Client: My target is a biliverdin-producing heme oxygenase from Actinomycetes, possibly just one domain of it: MTTHVPLSQLIRDASRQQHSDAENSTFIARLMKGELNLAAYTRYFANLSWLYSALENQSVTGTPFPSSENLWDDRLERSDSIRSDLEHLGLTDPDSISPTPAMREYVDHINSLSGRADFRLVAHHYTRYLGDLSGGQAIAALVARHYGATEDQLSFYRFDQIPDLVRFKESYRSILDGLQLTPGERKALVDEVKLAFTFNQRVFEDLRGTEDRASKA

The starting design is a 69-residue minibinder: HKKTKKELAFDKVVAEMEKQFSVLLKEFNRKFNKGYKAGKKTDEDFIIDFHLFIMDALERFSEELEKVK

In silico complex, binder last:
Amino acid sequence: MTTHVPLSQLIRDASRQQHSDAENSTFIARLMKGELNLAAYTRYFANLSWLYSALENQSVTGTPFPSSENLWDDRLERSDSIRSDLEHLGLTDPDSISPTPAMREYVDHINSLSGRADFRLVAHHYTRYLGDLSGGQAIAALVARHYGATEDQLSFYRFDQIPDLVRFKESYRSILDGLQLTPGERKALVDEVKLAFTFNQRVFEDLRGTEDRASKA
Amino acid sequence: HKKTKKELAFDKVVAEMEKQFSVLLKEFNRKFNKGYKAGKKTDEDFIIDFHLFIMDALERFSEELEKVK
Repeated sequence: MTTHVPLSQLIRDASRQQHSDAENSTFIARLMKGELNLAAYTRYFANLSWLYSALENQSVTGTPFPSSENLWDDRLERSDSIRSDLEHLGLTDPDSISPTPAMREYVDHINSLSGRADFRLVAHHYTRYLGDLSGGQAIAALVARHYGATEDQLSFYRFDQIPDLVRFKESYRSILDGLQLTPGERKALVDEVKLAFTFNQRVFEDLRGTEDRASKA
Repeated sequence: HKKTKKELAFDKVVAEMEKQFSVLLKEFNRKFNKGYKAGKKTDEDFIIDFHLFIMDALERFSEELEKVK
């Protein structure tokens, strides 16, 4: 006869188990461990196109948030490289790929902000572009090694128009540090970064479901 | 066709990244779970800590790849 587990312990055990599964089975961790395939990568990458399109189409009407205007460097824009890479991955119309439910919500959230005048948009710019500048080469190398992606399929991870990435990233961080935010605005920006991570996690969860169906093909 | 010295060095770094990622992930899980068990970390903290861990790991690996480029 097994002893009844207290409800609080049962909840803790269930949360711990789900947490462990999320860590080991997250889309990004499986991507890095070679547990996916090129088709799964292509679906992930096609979904990212919606996010970069939303970020890169943000209106400049009105006054940009003070001191943030220099973050919006055209050399960072990824939309053209994404379109080219998707074409070489065999997707002639990337717009025919619907965003996952979480990506749709993320794009809607980005579009709900007041464009480049909204300091919260900096949070999403930071999580994507500084992340790409900092970690993109590693992802490209792993996708090439594990899934056979070619250079023409990985141009997104190259910032060829930026000759000194180290100096560029230093300047980027200096711009962030120089933003004149009130204490409330600083908290709101941190909360917005957390929101960006939450959307990314939910997109990963959506894509995990689709990879199960694709892996049977 | 023989790989160049640069190509061989690059391949070695990529292979090491794969090994190191598994080790780093195991260490992240152990450290986070210790805090979680102690009641100092929440499920919301996991999302933040995990994304920061991924960003940091990818940056470290990218810096190593740049050295052999």

Where does it sit?

Consultant: Its two helices lie across a mostly helical surface. Binder helix 1 runs from target A141, L142 and R145, past M32 and K33, to H19 and R16. Helix 2 covers target F197 and Q201 and the stretch from S134 to I139. The structures and binding effects, however plausible, are all computed rather than measured. Each trial starts from the best design so far, called the parent.

Client: What does E18D do in helix 1?

Consultant: It is expected to enhance affinity. Glutamate lies against target L142, R145 and H146, forming a salt bridge with R145. Aspartate keeps that bridge and the L142 contact and hydrogen bonds to H146, although binder E59 loses its bridge to target K169. The shorter acid may fit this spot more neatly. E18D is carried forward in the new parent.

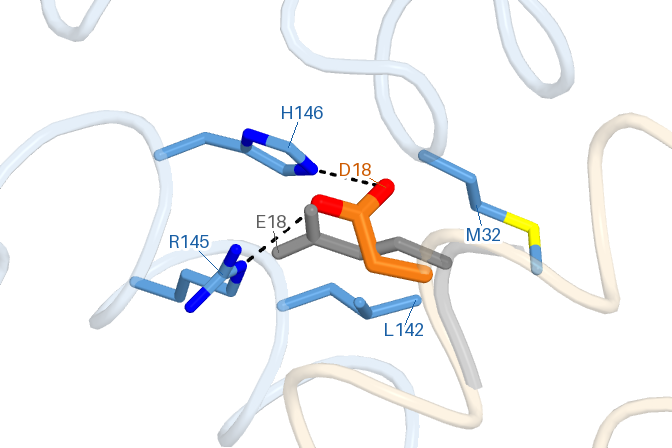
E18D beside target L142, R145 and H146, with the old side chain gray, the new one orange and target residues blue. These views use one predicted model apiece and draw its polar contacts as dashes; only those that persist from model to model count as bonds in the text.

Client: How about L58M in helix 2, with K69Y at the C-terminus?

Consultant: The pair is predicted to be tolerated, without a gain, so the parent stays. Methionine keeps leucine's contacts with target G135 and I139 and trades M32 for A138 and L142. Tyrosine only grazes target Q137, where lysine makes a hydrogen bond. These changes could be individually minor or could cancel out.

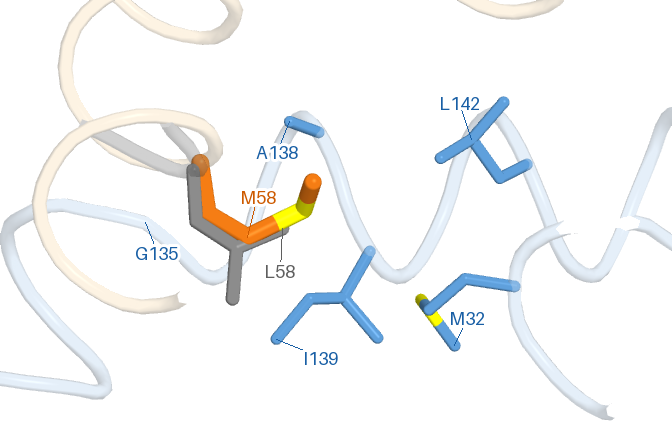
L58M among target M32, G135, A138, I139 and L142.

Client: And L65F with E66D, near the end of helix 2?

Consultant: That variant is predicted to bind far worse. Leucine touches target Q137, while phenylalanine also reaches A138 and A141. Aspartate loses glutamate's hydrogen bond to Q137, and binder S62 loses its bond to the backbone of target G135. The ring may disturb how the helix sits, but this trial cannot separate the two replacements.

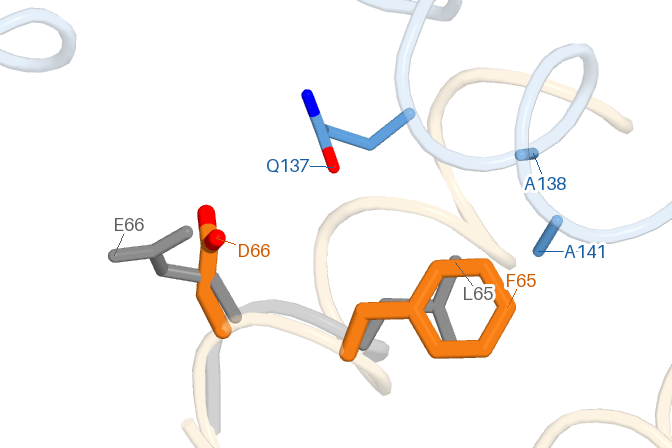
L65F and E66D with target Q137, A138 and A141.

Client: What happens with V14I and N33R, both in helix 1?

Consultant: Together they are predicted to diminish binding. Isoleucine meets target A141 and R145 as valine does, while arginine gives up asparagine's contact with target Q18. Binder F10 also loses target A141, and D18 loses target L142. Extra bulk at position 14 might lift its neighbours away, though either replacement could be responsible.

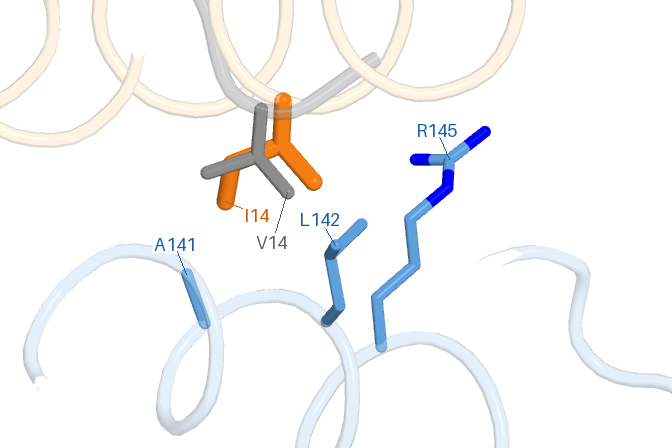
V14I next to target A141, L142 and R145.

Client: What about M17W alone?

Consultant: It is expected to reduce affinity. Methionine rests on target A138 and L142, whereas tryptophan finds no lasting contact. Binder L58 and F61 pick up contacts on that patch, but V14 and D18 lose packing. The rigid indole probably cannot settle where the flexible methionine fits.

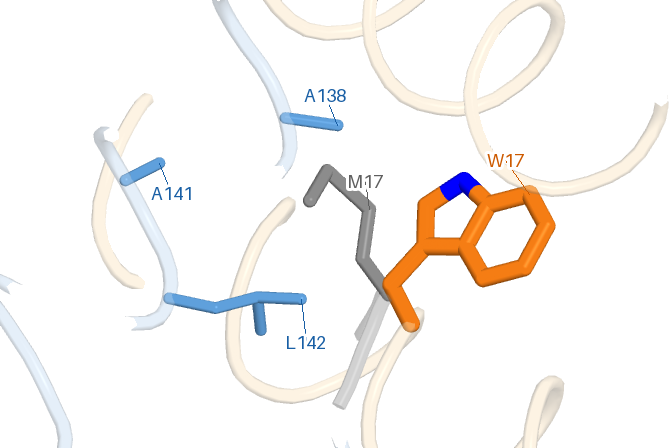
M17W with target A138, A141 and L142.

Client: How does F46R fare, early in helix 2?

Consultant: This replacement is predicted to be damaging. In the parent, phenylalanine touches target T26; arginine lies against target H19 instead. Binder H51 loses target N200, though E59 regains its bridge to target K169. An aromatic ring seems to suit this position better than a long, charged chain.

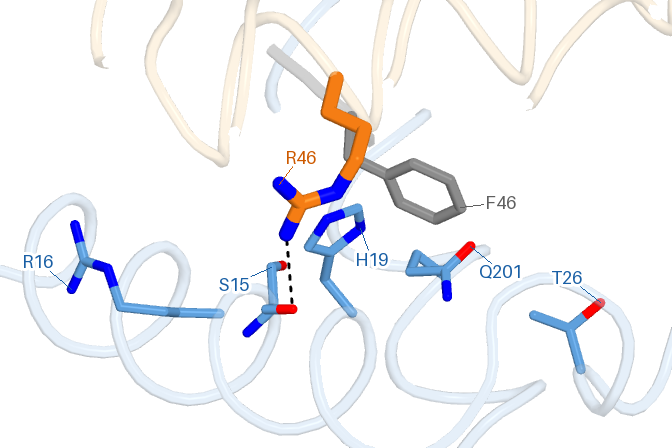
F46R near target R16, H19 and T26.

Client: And H51S, further along that helix?

Consultant: Predicted binding is about the same. Histidine hydrogen bonds to the backbone of target F197 and sits against F197, N200 and Q201. Serine retains only the packing with F197, so histidine's extra contacts appear dispensable.

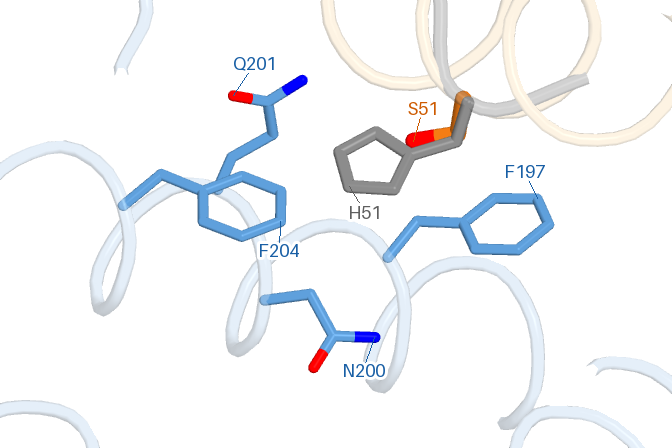
H51S facing target F197, N200 and Q201.

Client: Suppose H51S comes with E64K?

Consultant: The combination is predicted to be tolerated, and the parent is unchanged. Serine again lacks histidine's backbone bond, but here it hydrogen bonds to target Q201, which binder F50 now touches too. Neither residue at position 64 holds a target contact, which may explain why the charge reversal is accommodated.

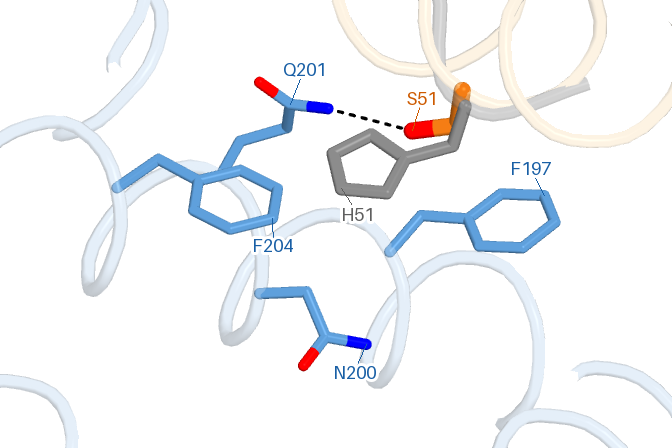
H51S with target F197, N200, Q201 and F204.

Client: What does E66N do?

Consultant: It is expected to leave affinity much as it is. Asparagine drops glutamate's hydrogen bond to target Q137, and binder L65 slips off that residue as well. Neither contact looks essential.

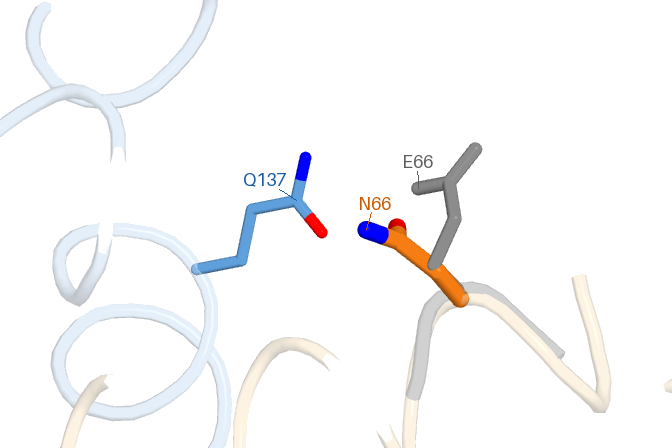
E66N beside target Q137.

Client: How about E59W, midway along helix 2?

Consultant: The variant is predicted to bind about as well as the parent. Tryptophan still leans on target S134 but cannot make glutamate's salt bridge with target R173. Salt bridges often yield little net energy because both charges must shed water, and that may apply here.

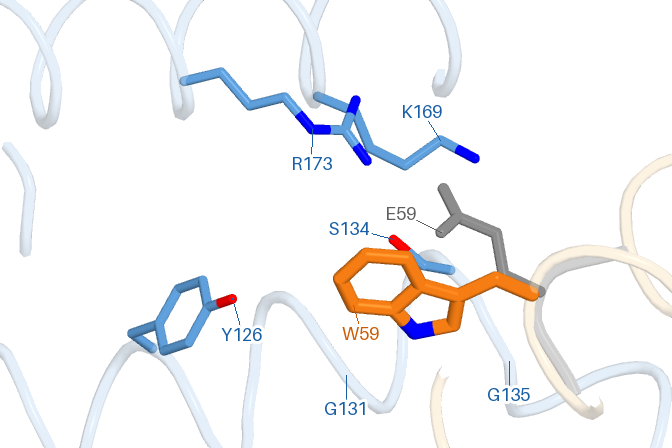
E59W near target S134, K169 and R173.

Client: And E66A?

Consultant: It is predicted to be neutral. Alanine cannot replace the side-chain hydrogen bond to target Q137 and makes no stable contact. Together with E66N, this suggests that losing that bond does not by itself explain the large predicted loss for L65F with E66D.

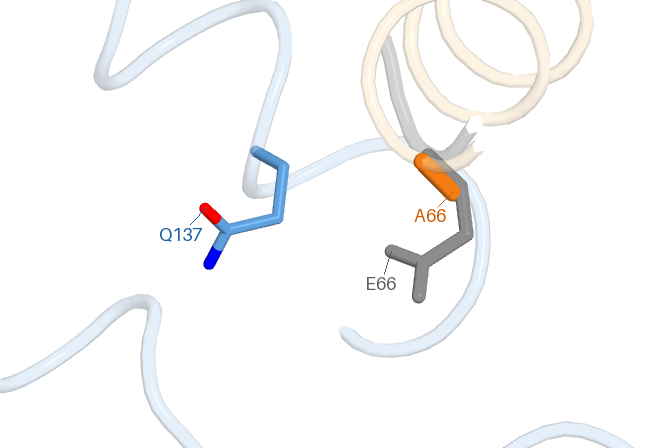
E66A alongside target Q137.

Client: What comes of D18E with H51N?

Consultant: The pair is expected to reduce affinity sharply. Glutamate keeps the salt bridge to target R145 and the hydrogen bond to H146, but no longer packs against R145. Asparagine touches target F197 without histidine's backbone bond or its N200 and Q201 contacts. Undoing E18D probably contributes, but with H51S tolerated, the contacts do not explain the size of the drop.

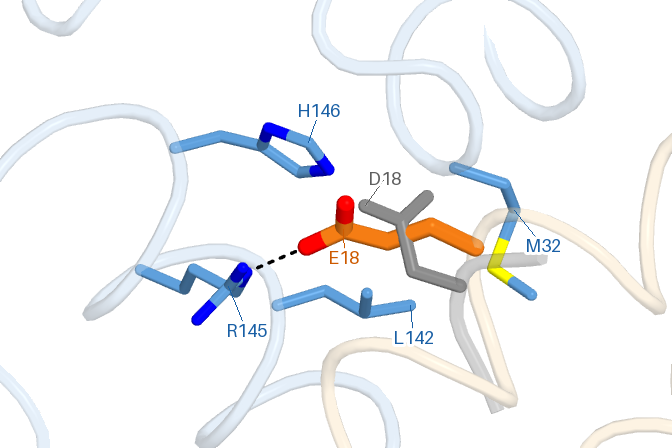
D18E among target L142, R145 and H146.

Client: What about L25Q, in the middle of helix 1?

Consultant: It is predicted to be severely damaging. Leucine only brushes target A29 and K33, and glutamine just skims target E23 and N24. Yet the binder shifts on the surface: its F21 loses target A29 and K33, and D18 loses target L142. Leucine may provide hydrophobic support for neighbouring side chains that a polar amide cannot.

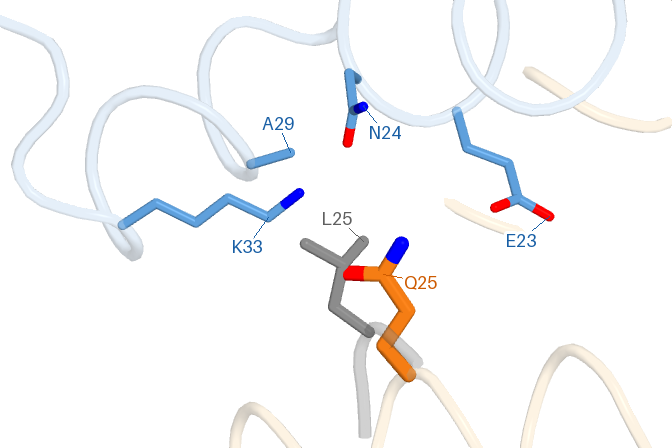
L25Q with target E23, N24, A29 and K33.

Client: And V14Y with S62Q, one in each helix?

Consultant: This design is predicted to bind much worse. Tyrosine keeps target R145 but leaves A141 for L142 and a hydrogen bond to H146, while binder F10 and D18 lose packing. Serine bonds to the target backbone at S134, G135 and A138; glutamine does so at L133, G135, G136 and Q137. Either larger residue may crowd a close fit, whatever new bonds it forms.

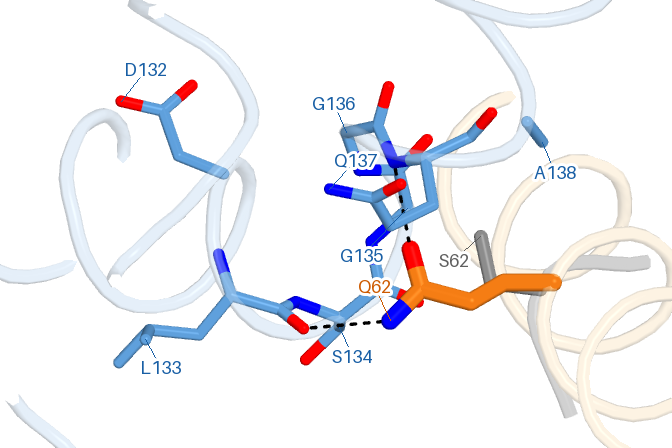
S62Q along the target stretch from D132 to A138.

Client: How does E59S compare?

Consultant: It is predicted to be tolerated, with no advantage. Serine stays against target S134 and forgoes the R173 salt bridge. Since a small residue and a large one both match glutamate here, the charge seems optional.

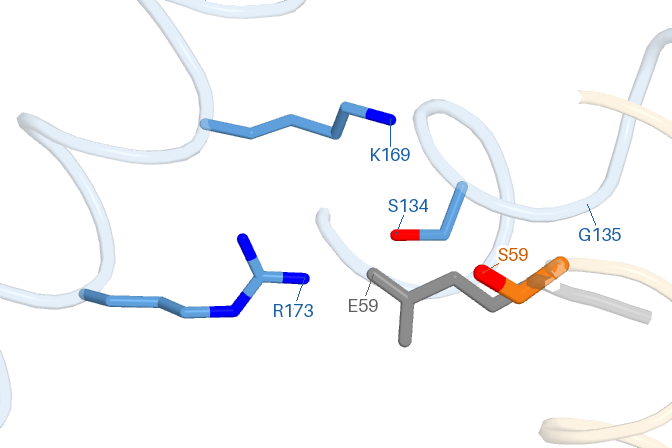
E59S near target S134, K169 and R173.

Client: What if D18E is paired with L52F?

Consultant: That is predicted to diminish binding. Glutamate keeps the polar links to target R145 and H146 but loses aspartate's packing with L142 and R145. Phenylalanine touches target F197 as leucine does. Reversing E18D could account for the result, so L52F need not be harmful itself.

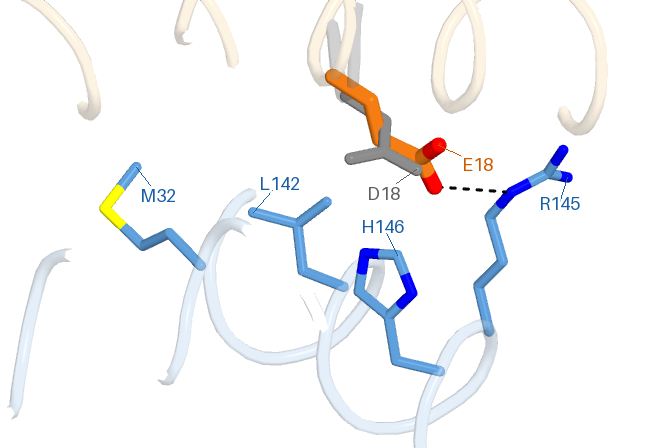
D18E beside target M32, L142, R145 and H146.

Client: And F10W in helix 1 with L58T in helix 2?

Consultant: They are predicted to boost binding, and both pass into the new parent. Phenylalanine rests on target A141, whereas tryptophan only lightly meets Q137 and A141. The smaller threonine preserves leucine's contacts with target M32, G135 and I139, and binder F61 gains target A138. Helix 2 may sit more snugly, but the contacts offer no clear explanation, and neither replacement can take the credit alone.

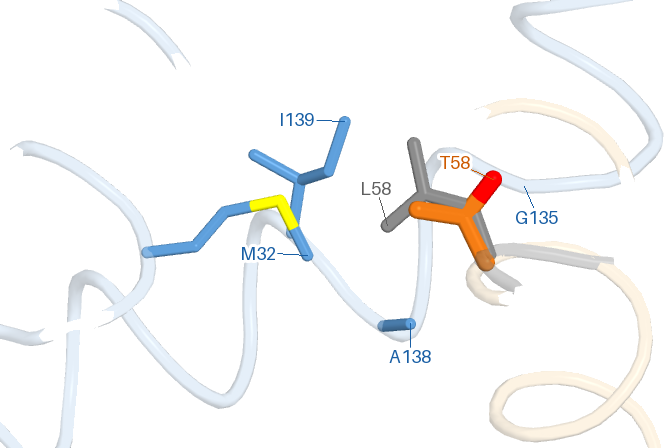
L58T among target M32, G135, A138 and I139.

Client: Which design is best overall?

Consultant: The one carrying F10W, E18D and L58T, which is predicted to bind far better than the start and has a confidently modelled interface: HKKTKKELAWDKVVAEMDKQFSVLLKEFNRKFNKGYKAGKKTDEDFIIDFHLFIMDATERFSEELEKVK

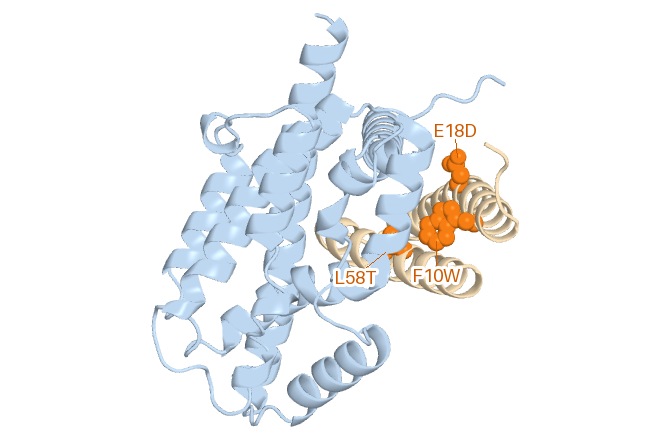
The final complex, with the target pale blue, the binder pale orange and the side chains changed by F10W, E18D and L58T as orange spheres.

Client: So what does this target want from a binder?

Consultant: The predictions favor a short acid at binder position 18, facing target R145 and H146. Glutamate can make the same polar bonds, so aspartate's edge probably lies in its fit. Nearby, they favor modest hydrophobic residues, V14 and M17, over target A138, A141 and L142. They also prefer leucine to glutamine at 25, despite its scant contact, and phenylalanine to arginine at 46. W10 and T58 are supported only as a pair.

The modelled interface also includes binder F21 on target M32, I47, L52 and M55 around target F197, and the small S62 bonded to the target backbone, though no trial isolates their contributions. Binder positions 59 and 66 look permissive, and 51 accepts serine.

The predictions argue against tryptophan at 17 and, less certainly because those replacements come in pairs, added bulk at 14, 62 and 65. Above all, they favor a close fit along target S134 to H146 over larger side chains that simply reach more residues.